The starting design is an antibody Fv set against a DUF302 domain-containing protein from Bacteroidota. All structures and outcomes here are computational predictions of the interface, not measurements.

Target: MENDFLLPVTFQGKEREFPVRFLNYGYSSKLEVEIDGTKILFEPDEERNWRALISYEDLVANKNISRELLEAVAGVIEEITK

Starting design: VH: QVQLQESGPGLVAPSQSLSITCTVSGFLLKLAKINWVRQPPGKGLEWLGMIGVSGKTGYNSALKSRLSISKDNSKSQVFLKMNSLHTDDTARYYCARATTHTKLYWGQGTTLTVSS VL: DIVLTQSPASLSASVGETVTITCRASGNIDNILAWYQQKQGKSPQLLVYYASNLEDGVPSRFSGSGSGTQYSLKINSLQPEDFGSYYCQHSDVYSLTFGGGTKLEIK

Predicted starting complex, target first:
Amino acid sequence: MENDFLLPVTFQGKEREFPVRFLNYGYSSKLEVEIDGTKILFEPDEERNWRALISYEDLVANKNISRELLEAVAGVIEEITK
Amino acid sequence: QVQLQESGPGLVAPSQSLSITCTVSGFLLKLAKINWVRQPPGKGLEWLGMIGVSGKTGYNSALKSRLSISKDNSKSQVFLKMNSLHTDDTARYYCARATTHTKLYWGQGTTLTVSS
Amino acid sequence: DIVLTQSPASLSASVGETVTITCRASGNIDNILAWYQQKQGKSPQLLVYYASNLEDGVPSRFSGSGSGTQYSLKINSLQPEDFGSYYCQHSDVYSLTFGGGTKLEIK
């Protein structure tokens, strides 16, 4: 099964696509999303809500990546994975 | 393993319509962006159109009035329809999956000849 | 819509020579550019993605470079198996375009 795909996300009225890779460990699953060259991990919680795993330093260093964008990406991930 | 396989009529008369099916396996079509590309004999690659994850489509503006792309996620099939064929539409037709902004993975293609 | 202008349209070179193929975009494409090799009767095969990243299994004599609107594919020390056609490609959310192609013939 191929692990890579393009995730379509509408954010602030604009449609963008982000490369995604499934990372499947025997005990957990994560998604690696590439946003403007930066790879950001997303993981589900116990209720299958998804969140970005990003450090403060990475967020500050990547001005193109807002918390609001990451929340939009997580929302689309939740829609396609349920 | 990822596979894309095109199937079509092979030979069609002018003014008729083309219908080609791309059957995919090894990935979920509902998570895929699929492009259609053709190549006339001895000529370059020409993008025809695409269908995205949401079912939204985009088309080559020069051909848009004659093209329709649709899919059936449950059958893992993508469909290309082209109307009002002329001999200039003779080409090898490919479906191709986009996995990143620049990477395409291609089927083997199927040849269409438009001739009486 | 982005237009890719590829040059030259055809090229003859000897084994061992170095050649460069260029691709110019009508607007900035931010390195969203790929290079494909197509041998007669075969599907196109990816060589380079994101302008400069070599696809796994592609010989290191191939390299891509460029930024903005100007991109190049360089083939060092040509081998007999390198003849064929070469295409650059760019894509957006609802569109995709190819350069016109370069036919490389080995003398």

Residues are numbered sequentially along each chain. The Fv lies across two target strands. Heavy-chain Leu31 and Val53 rest on target Phe5 and Pro8 in one, while heavy-chain Lys33 and Lys56 form salt bridges with target Glu17 and Glu15 in the other. Light-chain Val93 and Tyr94 also touch this second strand, and heavy-chain Arg97 meets target Glu2 and Asp4.

## Variant 1

Do heavy-chain K33N, R97I and T100K gain or lose affinity?

Result: A large loss is predicted.

The variant has no reliable pose. Lys33 in CDR-H1 had paired with target Glu17, and Arg97 in CDR-H3 had hydrogen-bonded to the target's Asp4 backbone, while Thr100 only grazed target Leu6. Removing two positive anchors from an acidic surface is a plausible cause.

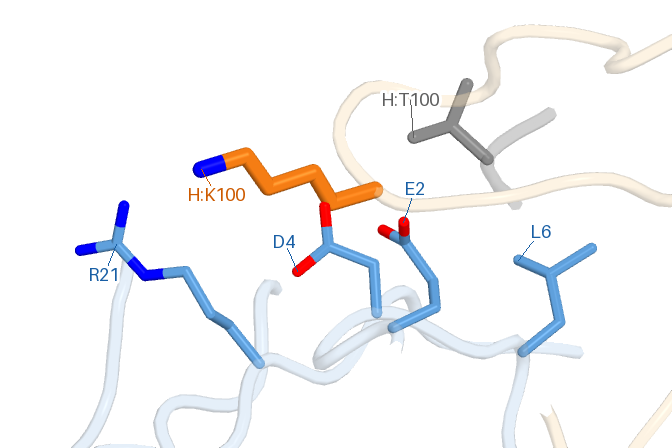
Heavy-chain T100K, overlaid on the earlier pose near target Glu2, Asp4, Leu6 and Arg21, with the old side chain gray, the new orange and the target blue. Only one of the repeated predictions is pictured each time, with dashes for its possible hydrogen bonds; the description keeps to bonds found in a majority of the models.

## Variant 2

What is the expected outcome of heavy-chain S54L with light-chain V93I?

Result: Probably improved binding.

In CDR-H2, Leu54 reaches target Pro8, where serine made no lasting contact. In CDR-L3, Ile93 adds target Glu15 to valine's contacts with Arg16 and Glu17. Heavy-chain Lys30 also gains a hydrogen bond to the target's Ile80 backbone. Either larger hydrophobic side chain may help, and this becomes the working design.

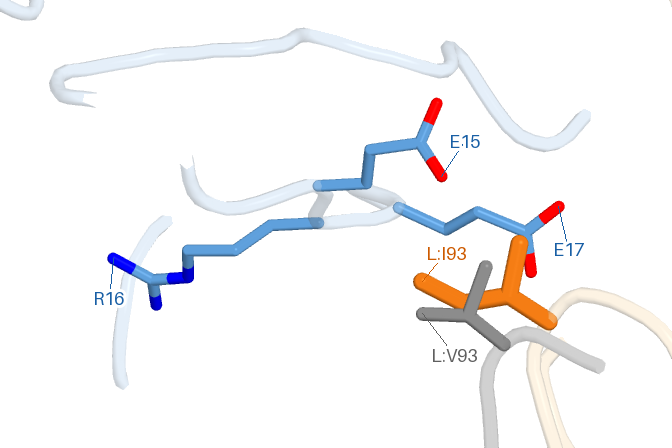
Light-chain V93I beside target Glu15, Arg16 and Glu17.

## Variant 3

What happens with heavy-chain L31Y and K33D plus light-chain I93V?

Result: Predicted affinity falls.

Tyr31 in CDR-H1 keeps leucine's contacts with target Phe5, Phe22 and Ile80, and Val93 keeps isoleucine's. Asp33, however, cannot pair with target Glu17, and light-chain Tyr94 loses target Glu15. The charge reversal is the likeliest culprit.

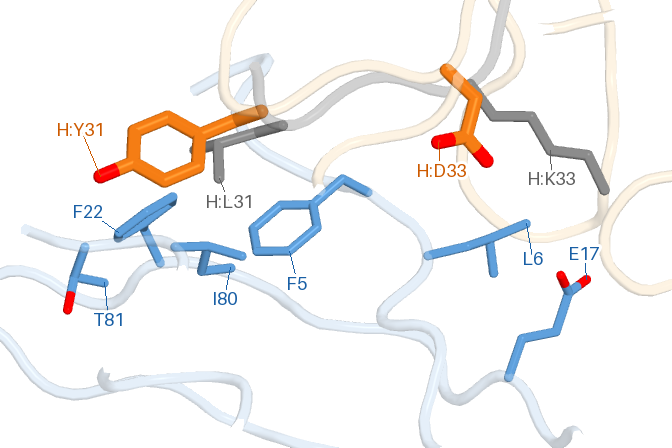
Heavy-chain L31Y and K33D near target Phe5, Glu17, Phe22 and Ile80.

## Variant 4

In short, what should heavy-chain K56Y with light-chain I93N do?

Result: They are expected to diminish binding.

Tyrosine gives up the CDR-H2 salt bridge from Lys56 to target Glu15. Asn93 hydrogen-bonds to that glutamate's backbone but no longer packs against it or target Arg16. The new bond apparently cannot repay these losses.

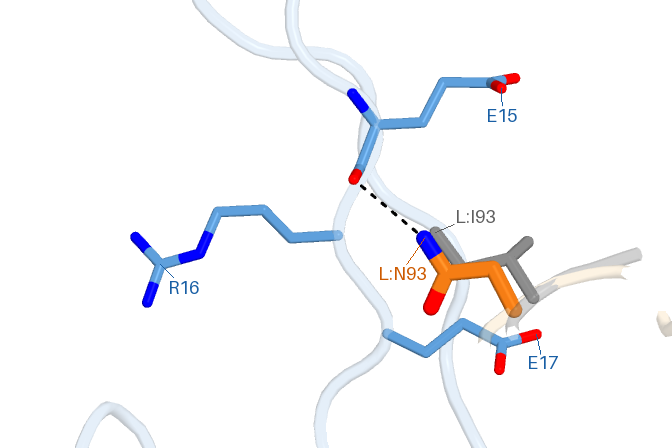
Light-chain I93N beside target Glu15, Arg16 and Glu17.

## Variant 5

Do heavy-chain K33Y and light-chain Y94P gain or lose affinity?

Result: They lose a great deal of predicted affinity.

Tyr33 trades the salt bridge to target Glu17 for packing on Leu6 and Pro8. Pro94 in CDR-L3 lacks tyrosine's hydroxyl and ring, and loses target Glu15. Neighboring light-chain Ile93 also sheds contacts, suggesting a loosened grip along this strand.

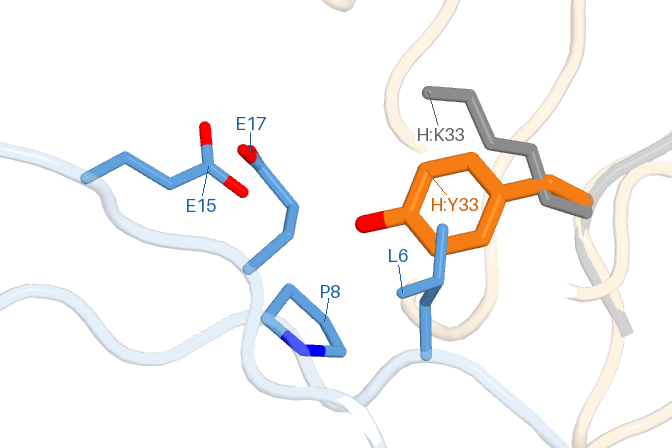
Heavy-chain K33Y among target Leu6, Pro8, Glu15 and Glu17.

## Variant 6

What is the expected outcome of heavy-chain K33R?

Result: Probably diminished binding.

Arginine keeps the salt bridge to target Glu17, so the contacts do not explain the drop. Its bulkier tip may fit less well; charge alone seems insufficient here.

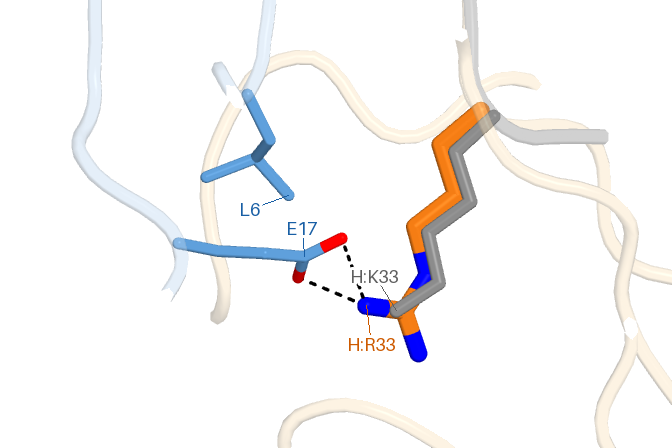
Heavy-chain K33R near target Leu6 and Glu17.

## Variant 7

What happens to affinity with heavy-chain K30R and R97E?

Result: It falls in the prediction.

Arg30 in CDR-H1 keeps lysine's backbone bond to target Ile80, packs against that residue and adds a bond to the Glu79 backbone. Glu97 loses the bond to target Asp4 and only brushes Glu2. Placing an acid beside two target acids probably outweighs the additions.

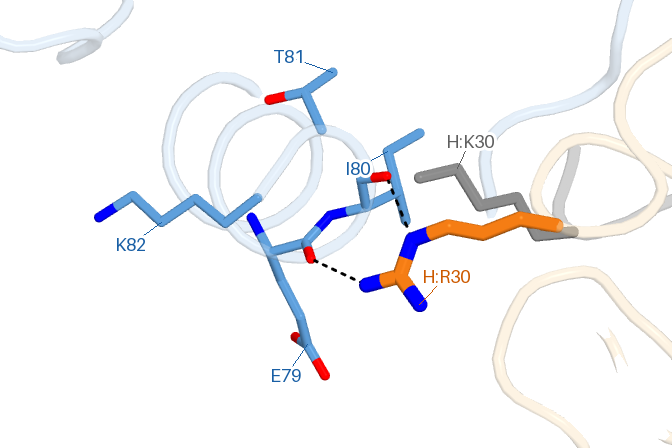
Heavy-chain K30R beside target Glu79, Ile80, Thr81 and Lys82.

## Variant 8

Briefly, what should heavy-chain H101F with light-chain I93R do?

Result: They are expected to diminish binding sharply.

No dependable pose emerges. His101 in CDR-H3 had touched target Leu6, Glu17 and Pro19 and hydrogen-bonded to the Glu17 backbone, which a phenyl ring cannot do. Arg93 might also be repelled by target Arg16. Either could be responsible.

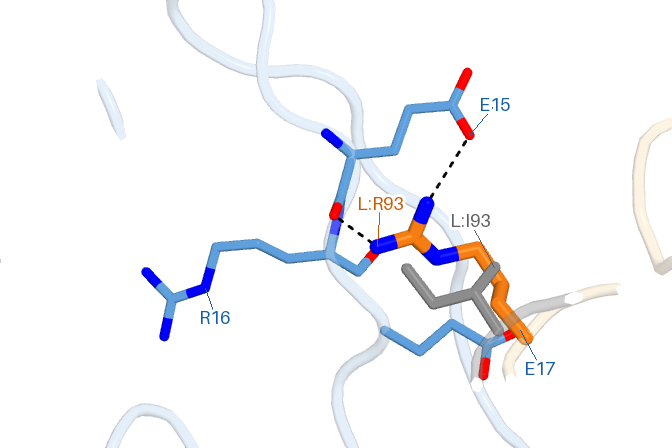
Light-chain I93R with target Glu15, Arg16 and Glu17.

## Variant 9

Do heavy-chain L54I and T99H plus light-chain I93K gain or lose affinity?

Result: They lose heavily in the model.

Again the pose is uncertain. Leu54 had rested on target Pro8, and Thr99 in CDR-H3 on target Asp4. Both variants with a positive charge at light-chain 93 fare badly, though neither isolates it.

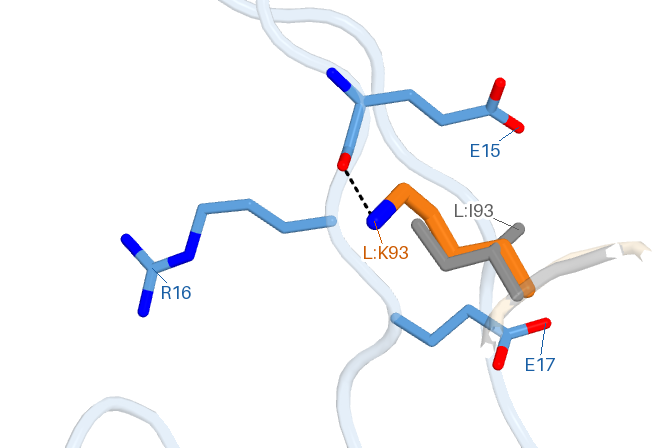
Light-chain I93K with target Glu15, Arg16 and Glu17.

## Variant 10

What is the expected outcome of heavy-chain L31V?

Result: Probably about the same binding.

The shorter valine keeps target Phe5 and Phe22 but loses Ile80, which heavy-chain Lys30 now packs against. Leucine's full reach appears dispensable, and the working design stays as it is.

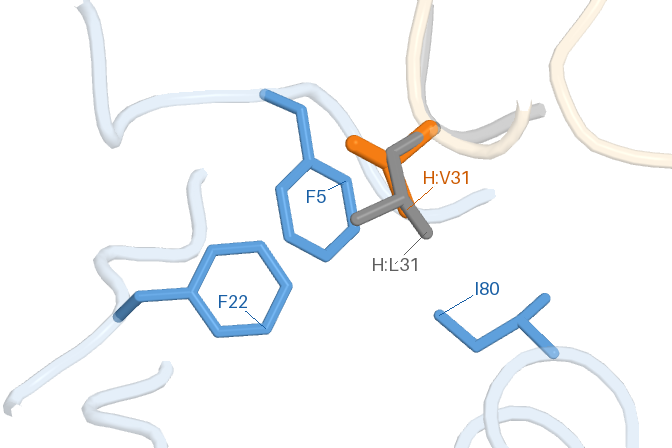
Heavy-chain L31V near target Phe5, Phe22 and Ile80.

## Variant 11

What happens with heavy-chain F27Y, T100S and T102R?

Result: Predicted affinity rises.

In CDR-H3, Ser100 hydrogen-bonds to target Asp4 through both backbone and side chain, and packs against Phe5, Leu6 and Pro19; lacking threonine's methyl may let it settle closer. Arg102 turns an idle position into a salt bridge with target Glu17 and a contact with Leu6. In CDR-H1, Tyr27 bonds to the target's Asp4 backbone, while heavy-chain Arg97 loses that bond. All three changes enter the working design.

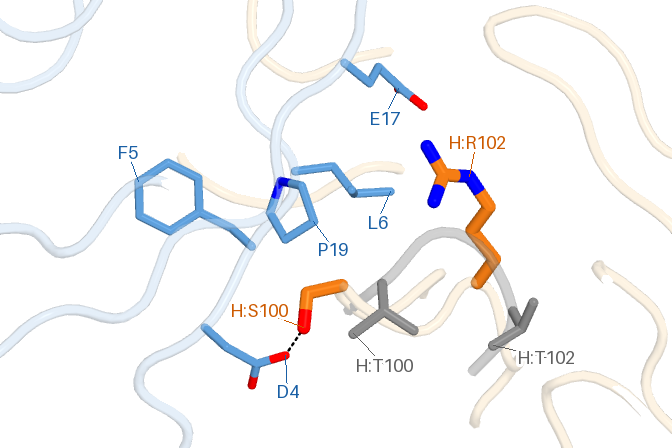
Heavy-chain T100S and T102R among target Asp4, Phe5, Leu6, Glu17 and Pro19.

## Variant 12

What should heavy-chain Y27F and T99N do to binding?

Result: They are expected to enhance it.

Phe27 gives up tyrosine's bond to target Asp4, and Asn99, like threonine, only skims the target. Yet heavy-chain Arg97 recovers its bond to the Asp4 backbone and adds a salt bridge with that residue, while heavy-chain Gly26 bonds backbone to backbone with target Glu2. Tyrosine may have been competing with arginine. Both changes are kept.

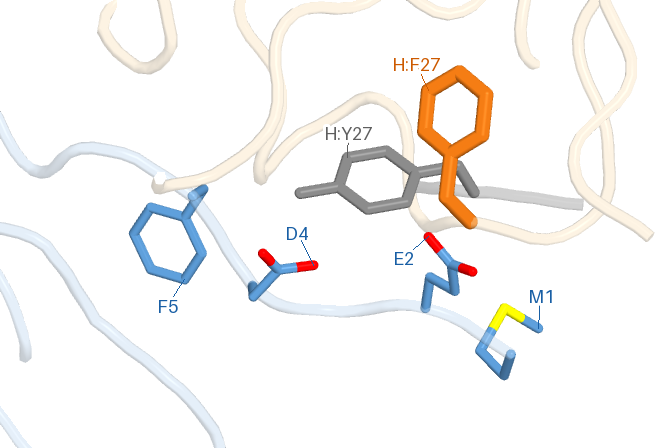
Heavy-chain Y27F near target Met1, Glu2, Asp4 and Phe5.

## Variant 13

Does heavy-chain R97N gain or lose affinity?

Result: It is predicted to lose affinity.

Short, neutral asparagine forfeits the salt bridges to target Glu2 and Asp4 and the bond to the Asp4 backbone. Heavy-chain Ser100 loses its backbone bond there too. This lone change suggests that arginine's charge and reach also steady neighboring contacts.

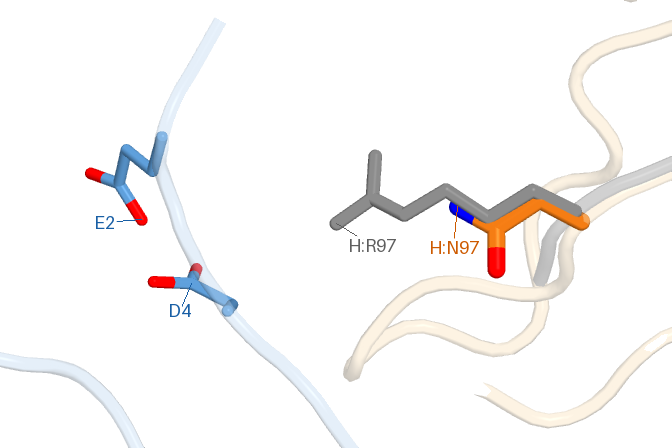
Heavy-chain R97N near target Glu2 and Asp4.

## Variant 14

What is the expected outcome of heavy-chain H101K and R102E plus light-chain Y94H?

Result: Probably diminished binding.

Heavy-chain 101 now makes no lasting contact as either residue, and His94 preserves tyrosine's interactions with target Glu15. Glu102 still touches target Leu6 but puts a negative charge beside Glu17. Turning attraction into repulsion is the likely cost.

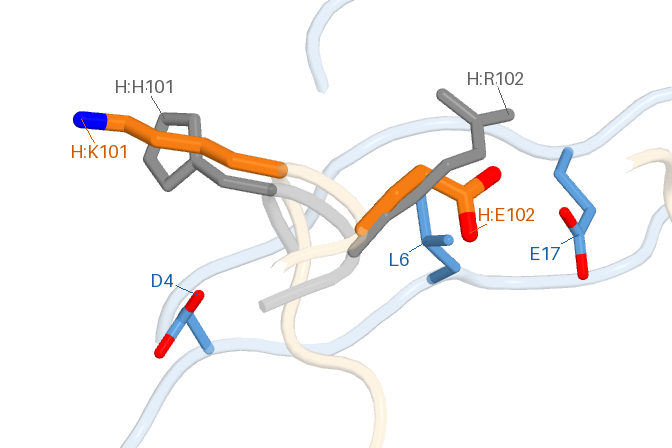
Heavy-chain R102E and H101K near target Asp4, Leu6 and Glu17.

## Variant 15

What happens to affinity with heavy-chain L31P?

Result: The modelled affinity rises.

Leucine touched target Asn3, Phe5 and Ile80; proline keeps only Phe5. Heavy-chain Leu28 gains target Met1 and Val53 gains Pro8, while Leu54 shifts from Pro8 and Val76 to Ile80. Proline's rigid ring may shape CDR-H1 favorably, though the contacts leave the cause open. The change is kept.

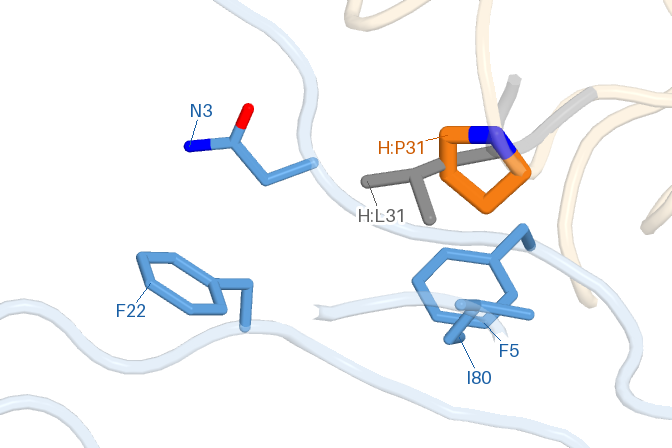
Heavy-chain L31P near target Asn3, Phe5, Phe22 and Ile80.

## The overall design

Variant 15 is the best overall, with a confidently modelled interface and predicted binding far better than the start. It carries heavy-chain L31P, S54L, T99N, T100S and T102R, and light-chain V93I.

Final design: VH: QVQLQESGPGLVAPSQSLSITCTVSGFLLKPAKINWVRQPPGKGLEWLGMIGVLGKTGYNSALKSRLSISKDNSKSQVFLKMNSLHTDDTARYYCARANSHRKLYWGQGTTLTVSS VL: DIVLTQSPASLSASVGETVTITCRASGNIDNILAWYQQKQGKSPQLLVYYASNLEDGVPSRFSGSGSGTQYSLKINSLQPEDFGSYYCQHSDIYSLTFGGGTKLEIK

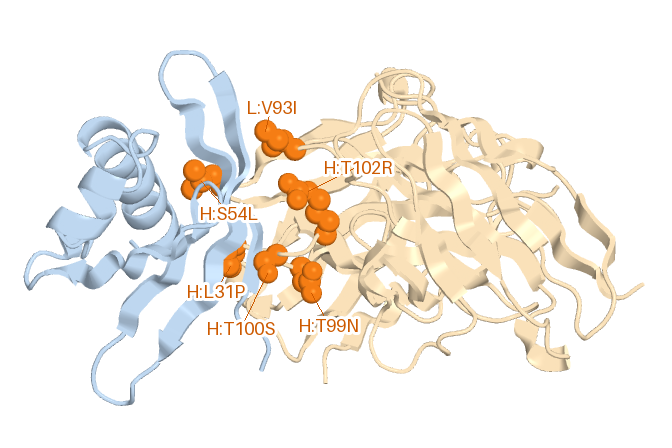
The final complex, with the target pale blue, the binder pale orange and side chains differing from the start as orange spheres.

## What this target wants

The predictions favor positive side chains facing the target's acids: heavy-chain Arg97 at Glu2 and Asp4, Lys56 at Glu15, and Lys33 and Arg102 at Glu17. They also favor a small hydroxyl at heavy-chain 100 for target Asp4, and a hydrogen-bonding ring at light-chain 94 for target Glu15.

The preferred packing comes from heavy-chain Pro31 on target Phe5, heavy-chain Val53 and Leu54 across target Pro8, Glu79 and Ile80, and light-chain Ile93 along target Glu15 to Arg16 and Glu17.

On evidence mostly from combined changes, the predictions argue against acids at heavy-chain 33, 97 or 102, tyrosine at heavy-chain 27 or 56, positive charge at light-chain 93 and proline at light-chain 94. Single changes warn against shortening heavy-chain Arg97 to asparagine, or replacing heavy-chain Lys33 even with arginine.